Swapping side chains in a minibinder for an anti-sigma factor antagonist

The target is an anti-sigma factor antagonist from Mycolicibacterium.

Target sequence: MNVDVTINGDDLTAIIQVTGDLAYGSTDVFVRAVADLTARARGLRHLRVDMAALRFFDSAGLASLLTAHSQAVAAGMELHLDNRPAQLNRVLDITGMQKLFAAG

Starting binder sequence: SPMRIFYYVLKNLDRTLKKKSEELRRADGNSEEKEELKKDIADIKKIRRGLIRYMRRNGGGDFFFFFPPPA

Co-folded model of the target and the binder:
Amino acid sequence: MNVDVTINGDDLTAIIQVTGDLAYGSTDVFVRAVADLTARARGLRHLRVDMAALRFFDSAGLASLLTAHSQAVAAGMELHLDNRPAQLNRVLDITGMQKLFAAG
Amino acid sequence: SPMRIFYYVLKNLDRTLKKKSEELRRADGNSEEKEELKKDIADIKKIRRGLIRYMRRNGGGDFFFFFPPPA
């Protein structure tokens, strides 16, 4: 599990690229990256999680996305999930969680 | 509260499980619909169990008084 953080101040956006598995045993890296970002970055409005390099996720991975949502909201940001794998889209659909993660 | 979103999602999962279980009971003669409903129910139960396990690790033991585990 690897994360890479990029800040685009022009768009008030932070991008966290996730690579590998977002699953049991690896979610702490992601949650810590979001916590560190929200603690040090002021005035940002959007947190984009880029999932193009995500290989696998499970229910712990899903829970970590909910934690990230709560952290982002507390910091005044909208959380976006970009390049979602089809399996995650189905999970979000059947659980009714799609509206928690803004499109745009 | 950082746990508020988890309680919201768990409540939504429980409502969805009830709806799909009812649909499964009423799905006369349509085996494709029945199998899709069974798969959805099973997947939602797995997700629910995983979210509760995560909350136990990070939210403490008291959340069961508000959202008891499924039978």

All the structures and binding effects described here are computed predictions, not measurements.

1. Q: Leu51, in the binder's second helix, rests against target Ala63 and Leu66. Is the Leu51Pro variant predicted to bind more strongly or more weakly than the starting design? A: Neither, so the start remains the running best. The binder shifts, Pro51 meets target Tyr24, and binder Ile5 and Phe6 change some partners. Proline usually strains a helix, but the new fit may compensate.

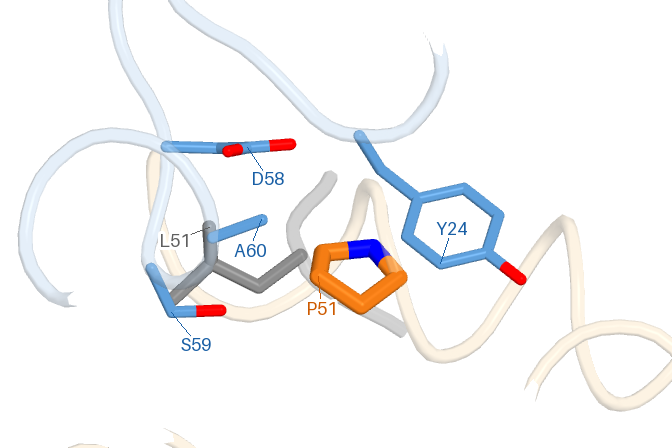
Leu51Pro near target Tyr24, Asp58, Ser59 and Ala60, with the old binder laid onto the new pose (old side chain gray, new orange, target blue). In every panel, a dashed line is a polar contact in that particular model; the description keeps to bonds found in a majority of the models.

2. Q: In the second helix, binder Ile44 touches target Ile94, and binder Ile47 touches target Val91 and Thr95. Ile44Asp with Ile47Thr would impair predicted recognition of the target. True? A: True, and severely. No reliable bound structure emerges. Polar groups probably suit this greasy patch poorly, though the two effects can't be separated.

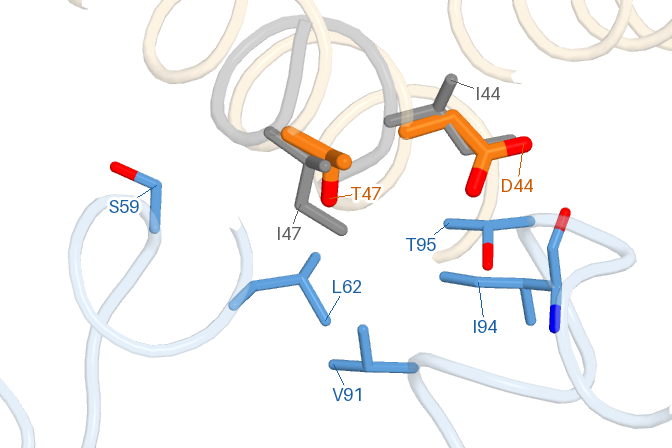
Ile47Thr and Ile44Asp laid onto the earlier pose, near target Ser59, Leu62, Val91, Ile94 and Thr95.

3. Q: Binder Ile44 touches target Ile94, while Tyr54, farther along the same helix, lies on target Ala63 and hydrogen-bonds to Thr67. What does Ile44Val with Tyr54Gln do to predicted binding? A: It leaves binding about unchanged, and neither swap is kept. In a shifted pose, Val44 still reaches Ile94, and Gln54 lies against target Ser59, Ala60 and Ala63, hydrogen-bonding to Ser59. These contacts may replace what the tyrosine offered.

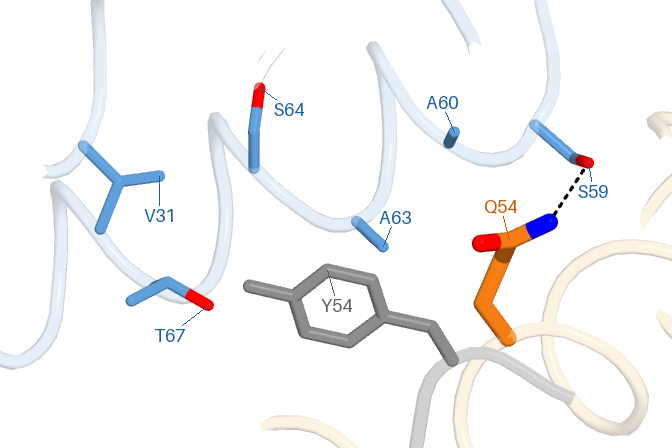
Tyr54Gln with target Val31, Ser59, Ala60, Ala63, Ser64 and Thr67.

4. Q: Lys46, in the binder's second helix, has no lasting contact with the target. What's the call on Lys46Arg: keep, cut or indifferent? A: Indifferent; predicted binding is flat, so Lys46 stays. Arg46 finds no partner either, which probably explains the tie. Elsewhere, binder Arg57 gains a hydrogen bond to target Tyr24, without evident benefit.

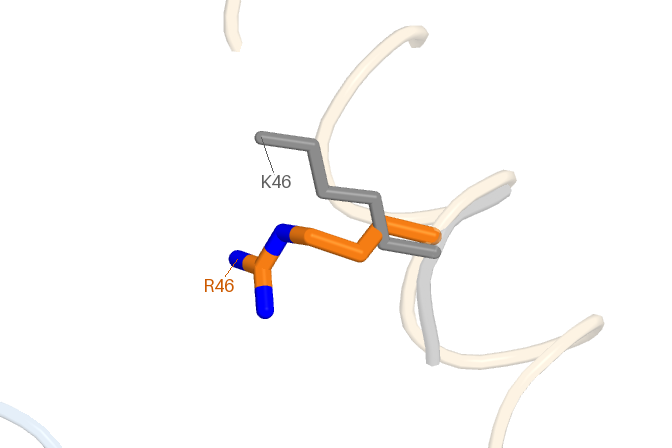
Lys46Arg, with no target residue close enough to draw.

5. Q: Asn12, in the binder's first helix, just grazes target Thr95 and Gly96. Is the Asn12Tyr variant predicted to be stronger or weaker than the running best? A: About on par, and it isn't adopted. The ring settles against both residues and the Arg57 bond to target Tyr24 reappears, but extra contact here seems to add little.

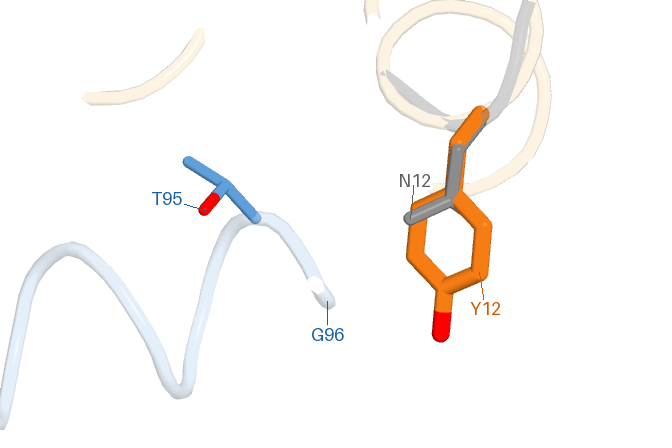
Asn12Tyr beside target Thr95 and Gly96.

6. Q: Binder Pro2, just ahead of the first helix, brushes target Ser70, and Tyr8, within that helix, brushes target Lys99 and Leu100. Pro2Gln with Tyr8Gln would impair predicted recognition. True? A: True, so both are dropped. The pose moves, Gln2 meets target Thr67, and Gln8 makes no stable contact. Losing either the proline's rigidity or the tyrosine's ring could be responsible.

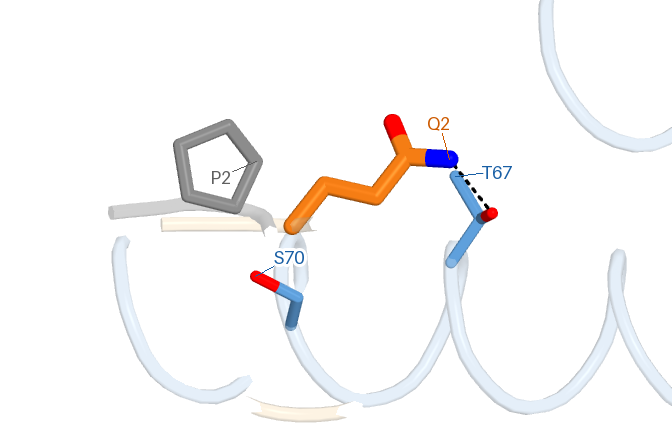
Pro2Gln with target Thr67 and Ser70.

7. Q: In the second helix, binder Ile44 leans on target Ile94, and binder Gly50 only skims target Ser59. What does Ile44Phe with Gly50Gln do to predicted binding? A: It impairs binding badly, leaving no dependable pose. Both swaps add bulk close to the target, so crowding at either site is plausible.

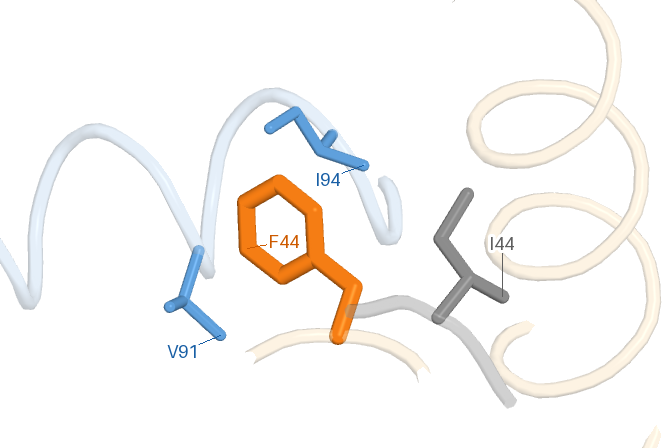
Ile44Phe near target Val91 and Ile94.

8. Q: Thr16, in the binder's first helix, makes only glancing contact with target Ile94. Keep, cut or indifferent on Thr16Arg? A: Keep; predicted binding improves, and this becomes the running best. Arg16 lies against target Thr95, while binder Ile47 loses touch with that residue. The longer side chain probably covers the end of this target helix better, and no salt bridge appears to be involved.

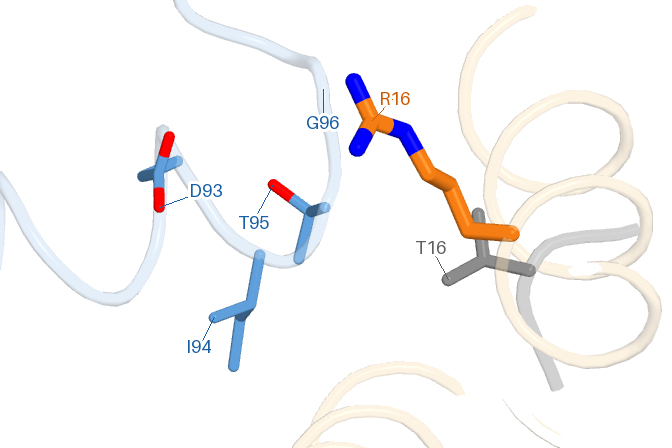
Thr16Arg with target Asp93, Ile94, Thr95 and Gly96.

9. Q: Phe64, in the binder's C-terminal tail, has no consistent target partner. Is the Phe64Val variant predicted to be stronger or weaker than the running best? A: Neither, so Phe64 stays. Val64 reaches target Phe56, but a contact from a presumably flexible tail may be worth little.

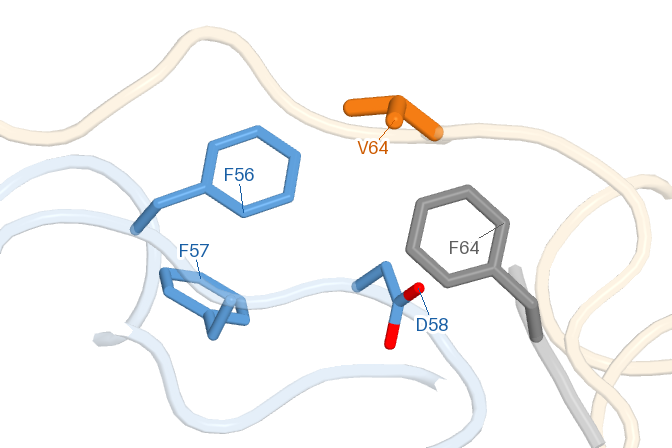
Phe64Val near target Phe56, Phe57 and Asp58, with the old binder laid onto the new pose.

10. Q: Binder Lys46 still has no regular partner on the target. Lys46Asp would impair predicted recognition. True? A: Not true; recognition holds steady, and the running best stands. Asp46 also stays clear of the target, which is probably why reversing the charge matters so little.

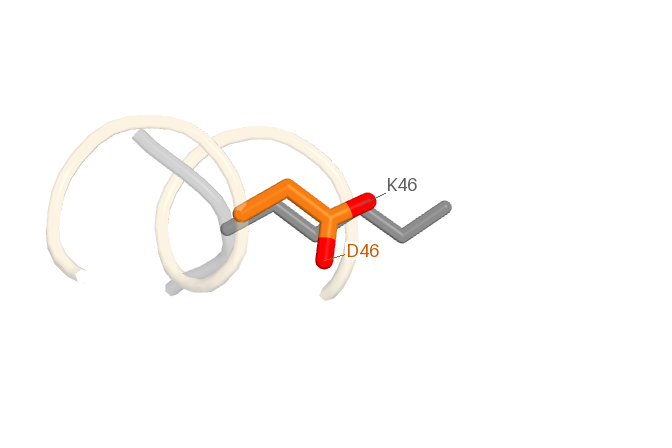
Lys46Asp, with no target residue near enough to show.

11. Q: In the second helix, binder Asp43 forms a salt bridge with target Arg90, and binder Lys46 remains unpartnered. What does Asp43Ile with Lys46Asp do to predicted binding? A: It enhances binding, and both swaps join Arg16 in the running best. Ile43 gives up the salt bridge to rest on target Ile94, while Asp46 grazes target Ser59. Binder Arg16 now also reaches target Gly96, binder Ile47 reaches target Ser59 and Leu62, and binder Lys39 no longer sits near the like-charged Arg90. Since Lys46Asp alone made no difference, Ile43 is the likely driver, perhaps because covering a hydrophobic side chain pays more than an exposed charge pair.

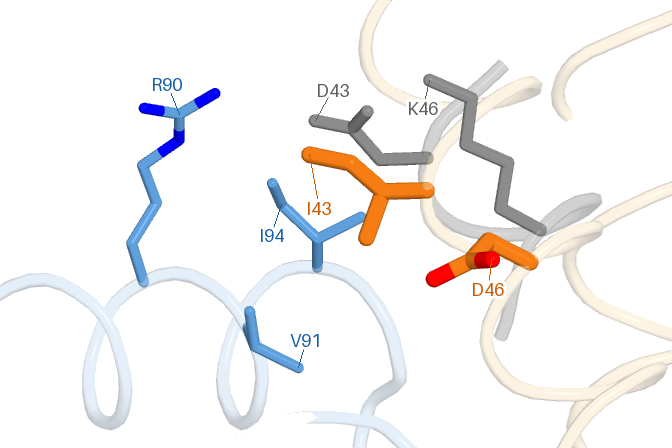
Asp43Ile and Lys46Asp with target Arg90, Val91 and Ile94.

12. Q: Binder Pro2 lightly touches target Ser70, and Tyr7, in the first helix, has no steady partner. Keep, cut or indifferent on Pro2Met with Tyr7Val? A: Indifferent; predicted binding is flat, and neither is carried forward. Met2 lies on target Thr67 and makes a backbone hydrogen bond with Ser70, while Val7 stays out of contact. Both positions seem peripheral.

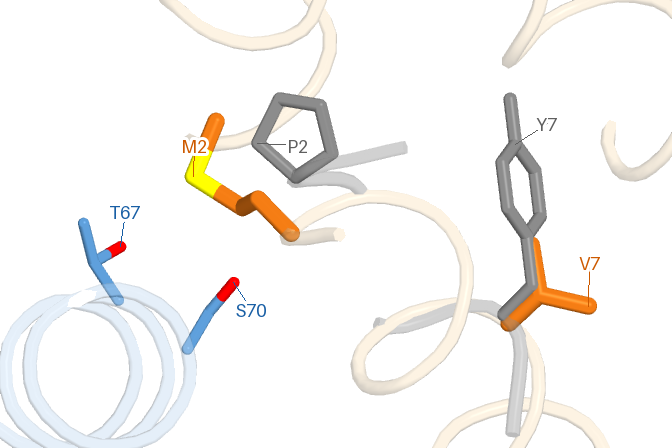
Pro2Met and Tyr7Val with target Thr67 and Ser70.

13. Q: Phe6, in the binder's first helix, sits on target Ala63 and Leu66. Is the Phe6Trp variant predicted to be stronger or weaker than the running best? A: Much weaker, so Phe6 stays. Trp6 touches the same pair, binder Ile5 loses target Leu66, and binder Asn12 gains a hydrogen bond to the backbone of target Gly96. These small changes hardly explain so large a drop, though the bigger ring may fit poorly between the helices.

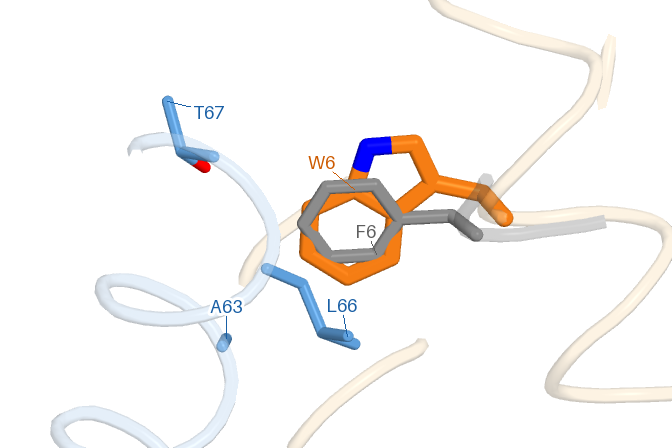
Phe6Trp with target Ala63, Leu66 and Thr67.

14. Q: In the first helix, binder Phe6 covers target Ala63 and Leu66, and binder Leu13 touches target Thr95. Phe6Glu with Leu13Pro would impair predicted recognition. True? A: True, drastically so, and no trustworthy complex forms. A charge on a hydrophobic surface and a proline in mid-helix could each do the damage.

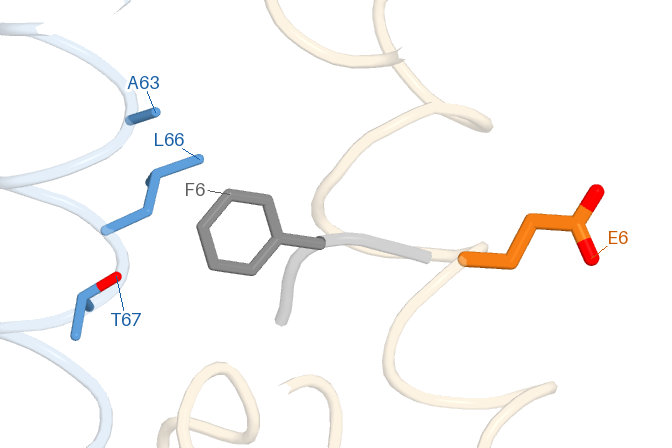
Phe6Glu laid onto the earlier pose, near target Ala63, Leu66 and Thr67.

15. Q: Binder Ile5, in the first helix, touches target Leu66 and His69, and binder Leu51, in the second, touches target Ala63 and Leu66. What does Ile5Leu with Leu51Val do to predicted binding? A: It impairs binding, so both are dropped. Leu5 keeps its partners and adds target Leu100, but the shorter Val51 scarcely reaches Ala63 and Leu66. That looser fit is a suspect, though neither swap is tested alone and proline was tolerated at 51 in a different pose.

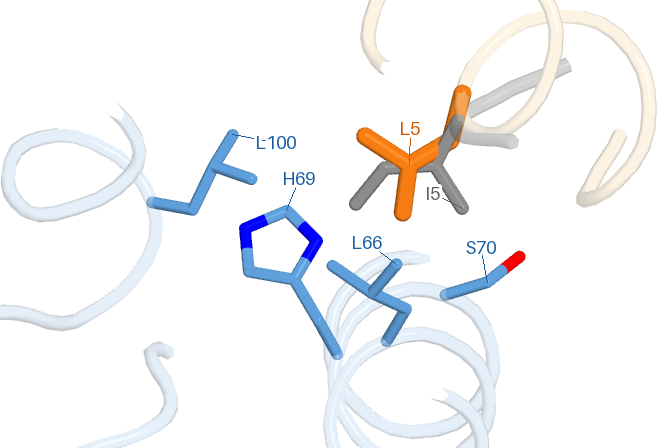
Ile5Leu with target Leu66, His69, Ser70 and Leu100.

16. Q: Binder Ile44 still rests on target Ile94. Keep, cut or indifferent on Ile44Leu? A: Indifferent; predicted binding hardly moves, and Ile44 stays. Leu44 holds on to Ile94 and adds target Thr95. Together with the earlier valine, this suggests that modest aliphatic side chains are roughly interchangeable here.

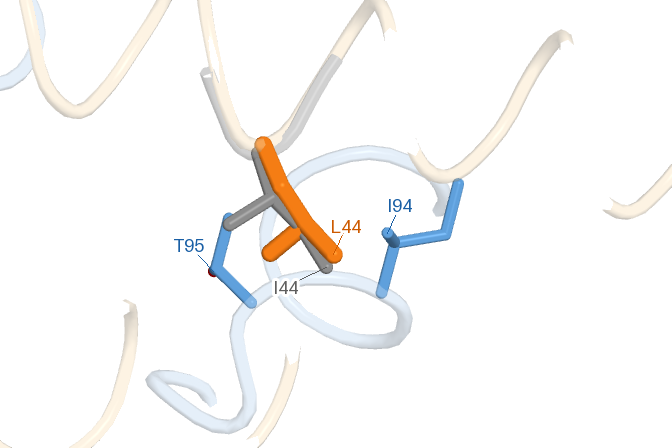
Ile44Leu with target Ile94 and Thr95.

17. Q: In the first helix, binder Tyr8 brushes target Lys99 and Leu100, and binder Arg16 lies against target Thr95 and Gly96. Is the variant with Tyr8Phe and Arg16Lys predicted to be stronger or weaker than the running best? A: Weaker, so neither is kept. Phe8 grazes only Leu100, Lys16 keeps both partners, and binder Asn12 loses its hydrogen bond to the backbone of Thr95. That bond may matter, but its loss can't be pinned on either swap.

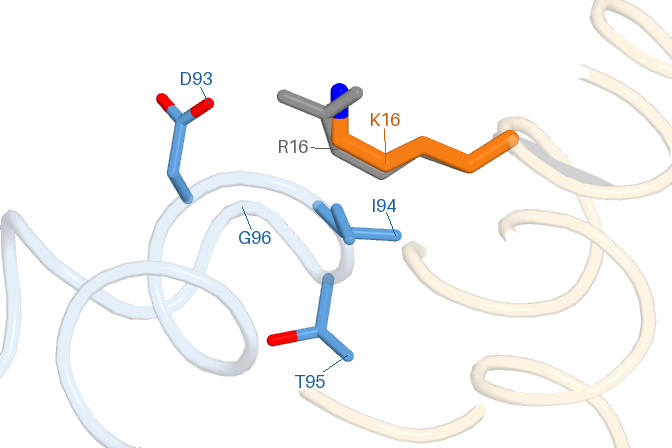
Arg16Lys with target Asp93, Ile94, Thr95 and Gly96.

18. Q: Tyr54, in the binder's second helix, now lies across target Ala63 and Ser64. Tyr54Met would impair predicted recognition. True? A: True, so Tyr54 stays. Met54 retains only Ala63. It probably covers too little of this small-residue surface, and it lacks the compensating hydrogen bond that glutamine found earlier.

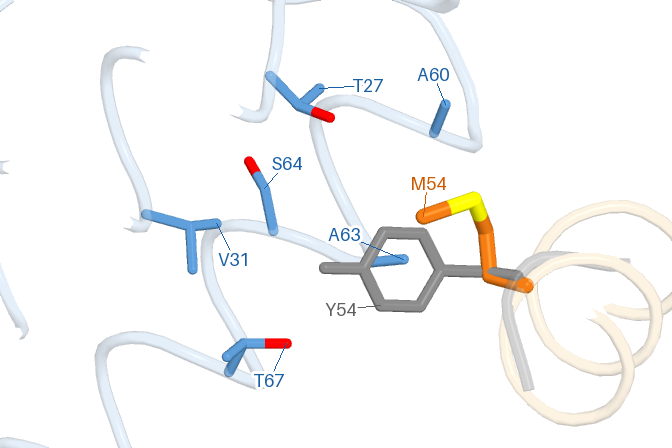
Tyr54Met with target Thr27, Val31, Ala60, Ala63, Ser64 and Thr67.

The best design overall is variant 11, which carries Thr16Arg, Asp43Ile and Lys46Asp. It is predicted to bind far better than the start, with a confidently modelled interface.

Final binder sequence: SPMRIFYYVLKNLDRRLKKKSEELRRADGNSEEKEELKKDIAIIKDIRRGLIRYMRRNGGGDFFFFFPPPA

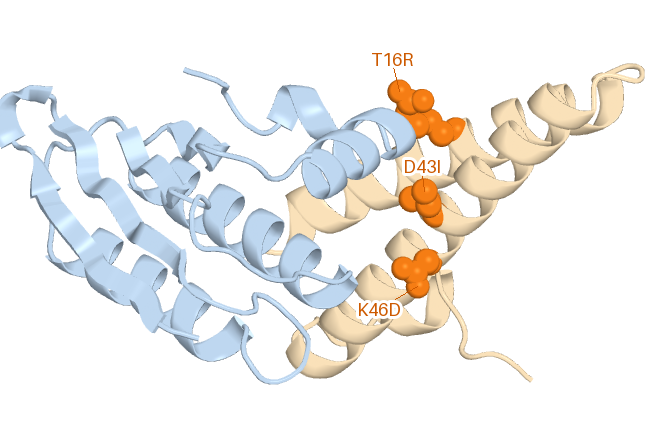
The whole final complex, with the target pale blue, the binder pale orange and side chains that differ from the start as orange spheres.

So what does this target want? The predictions favor two binder helices that cover two largely hydrophobic patches. Around target Ala63 and Leu66, binder Ile5, Phe6, Val9 and Leu51 supply the nonpolar packing, with phenylalanine strongly preferred over tryptophan at 6. Alongside them, tyrosine suits position 54 better than methionine, and binder Arg57 hydrogen-bonds to target Tyr24.

Around target Val91, Ile94 and Thr95, the predictions favor aliphatic side chains at binder positions 13, 43, 44 and 47, even at the cost of a salt bridge to target Arg90. Arginine at binder position 16 covers target Thr95 and Gly96, while binder Asn12 bonds to the Thr95 backbone. Binder positions 46 and 64 appear tolerant.

The modelled results argue against extra bulk at binder position 6. With less certainty, because those swaps came in pairs, they also discourage charged or polar groups at 6, 44 and 47, larger side chains at 44 and 50, proline at 13, valine at 51, and replacing Tyr8.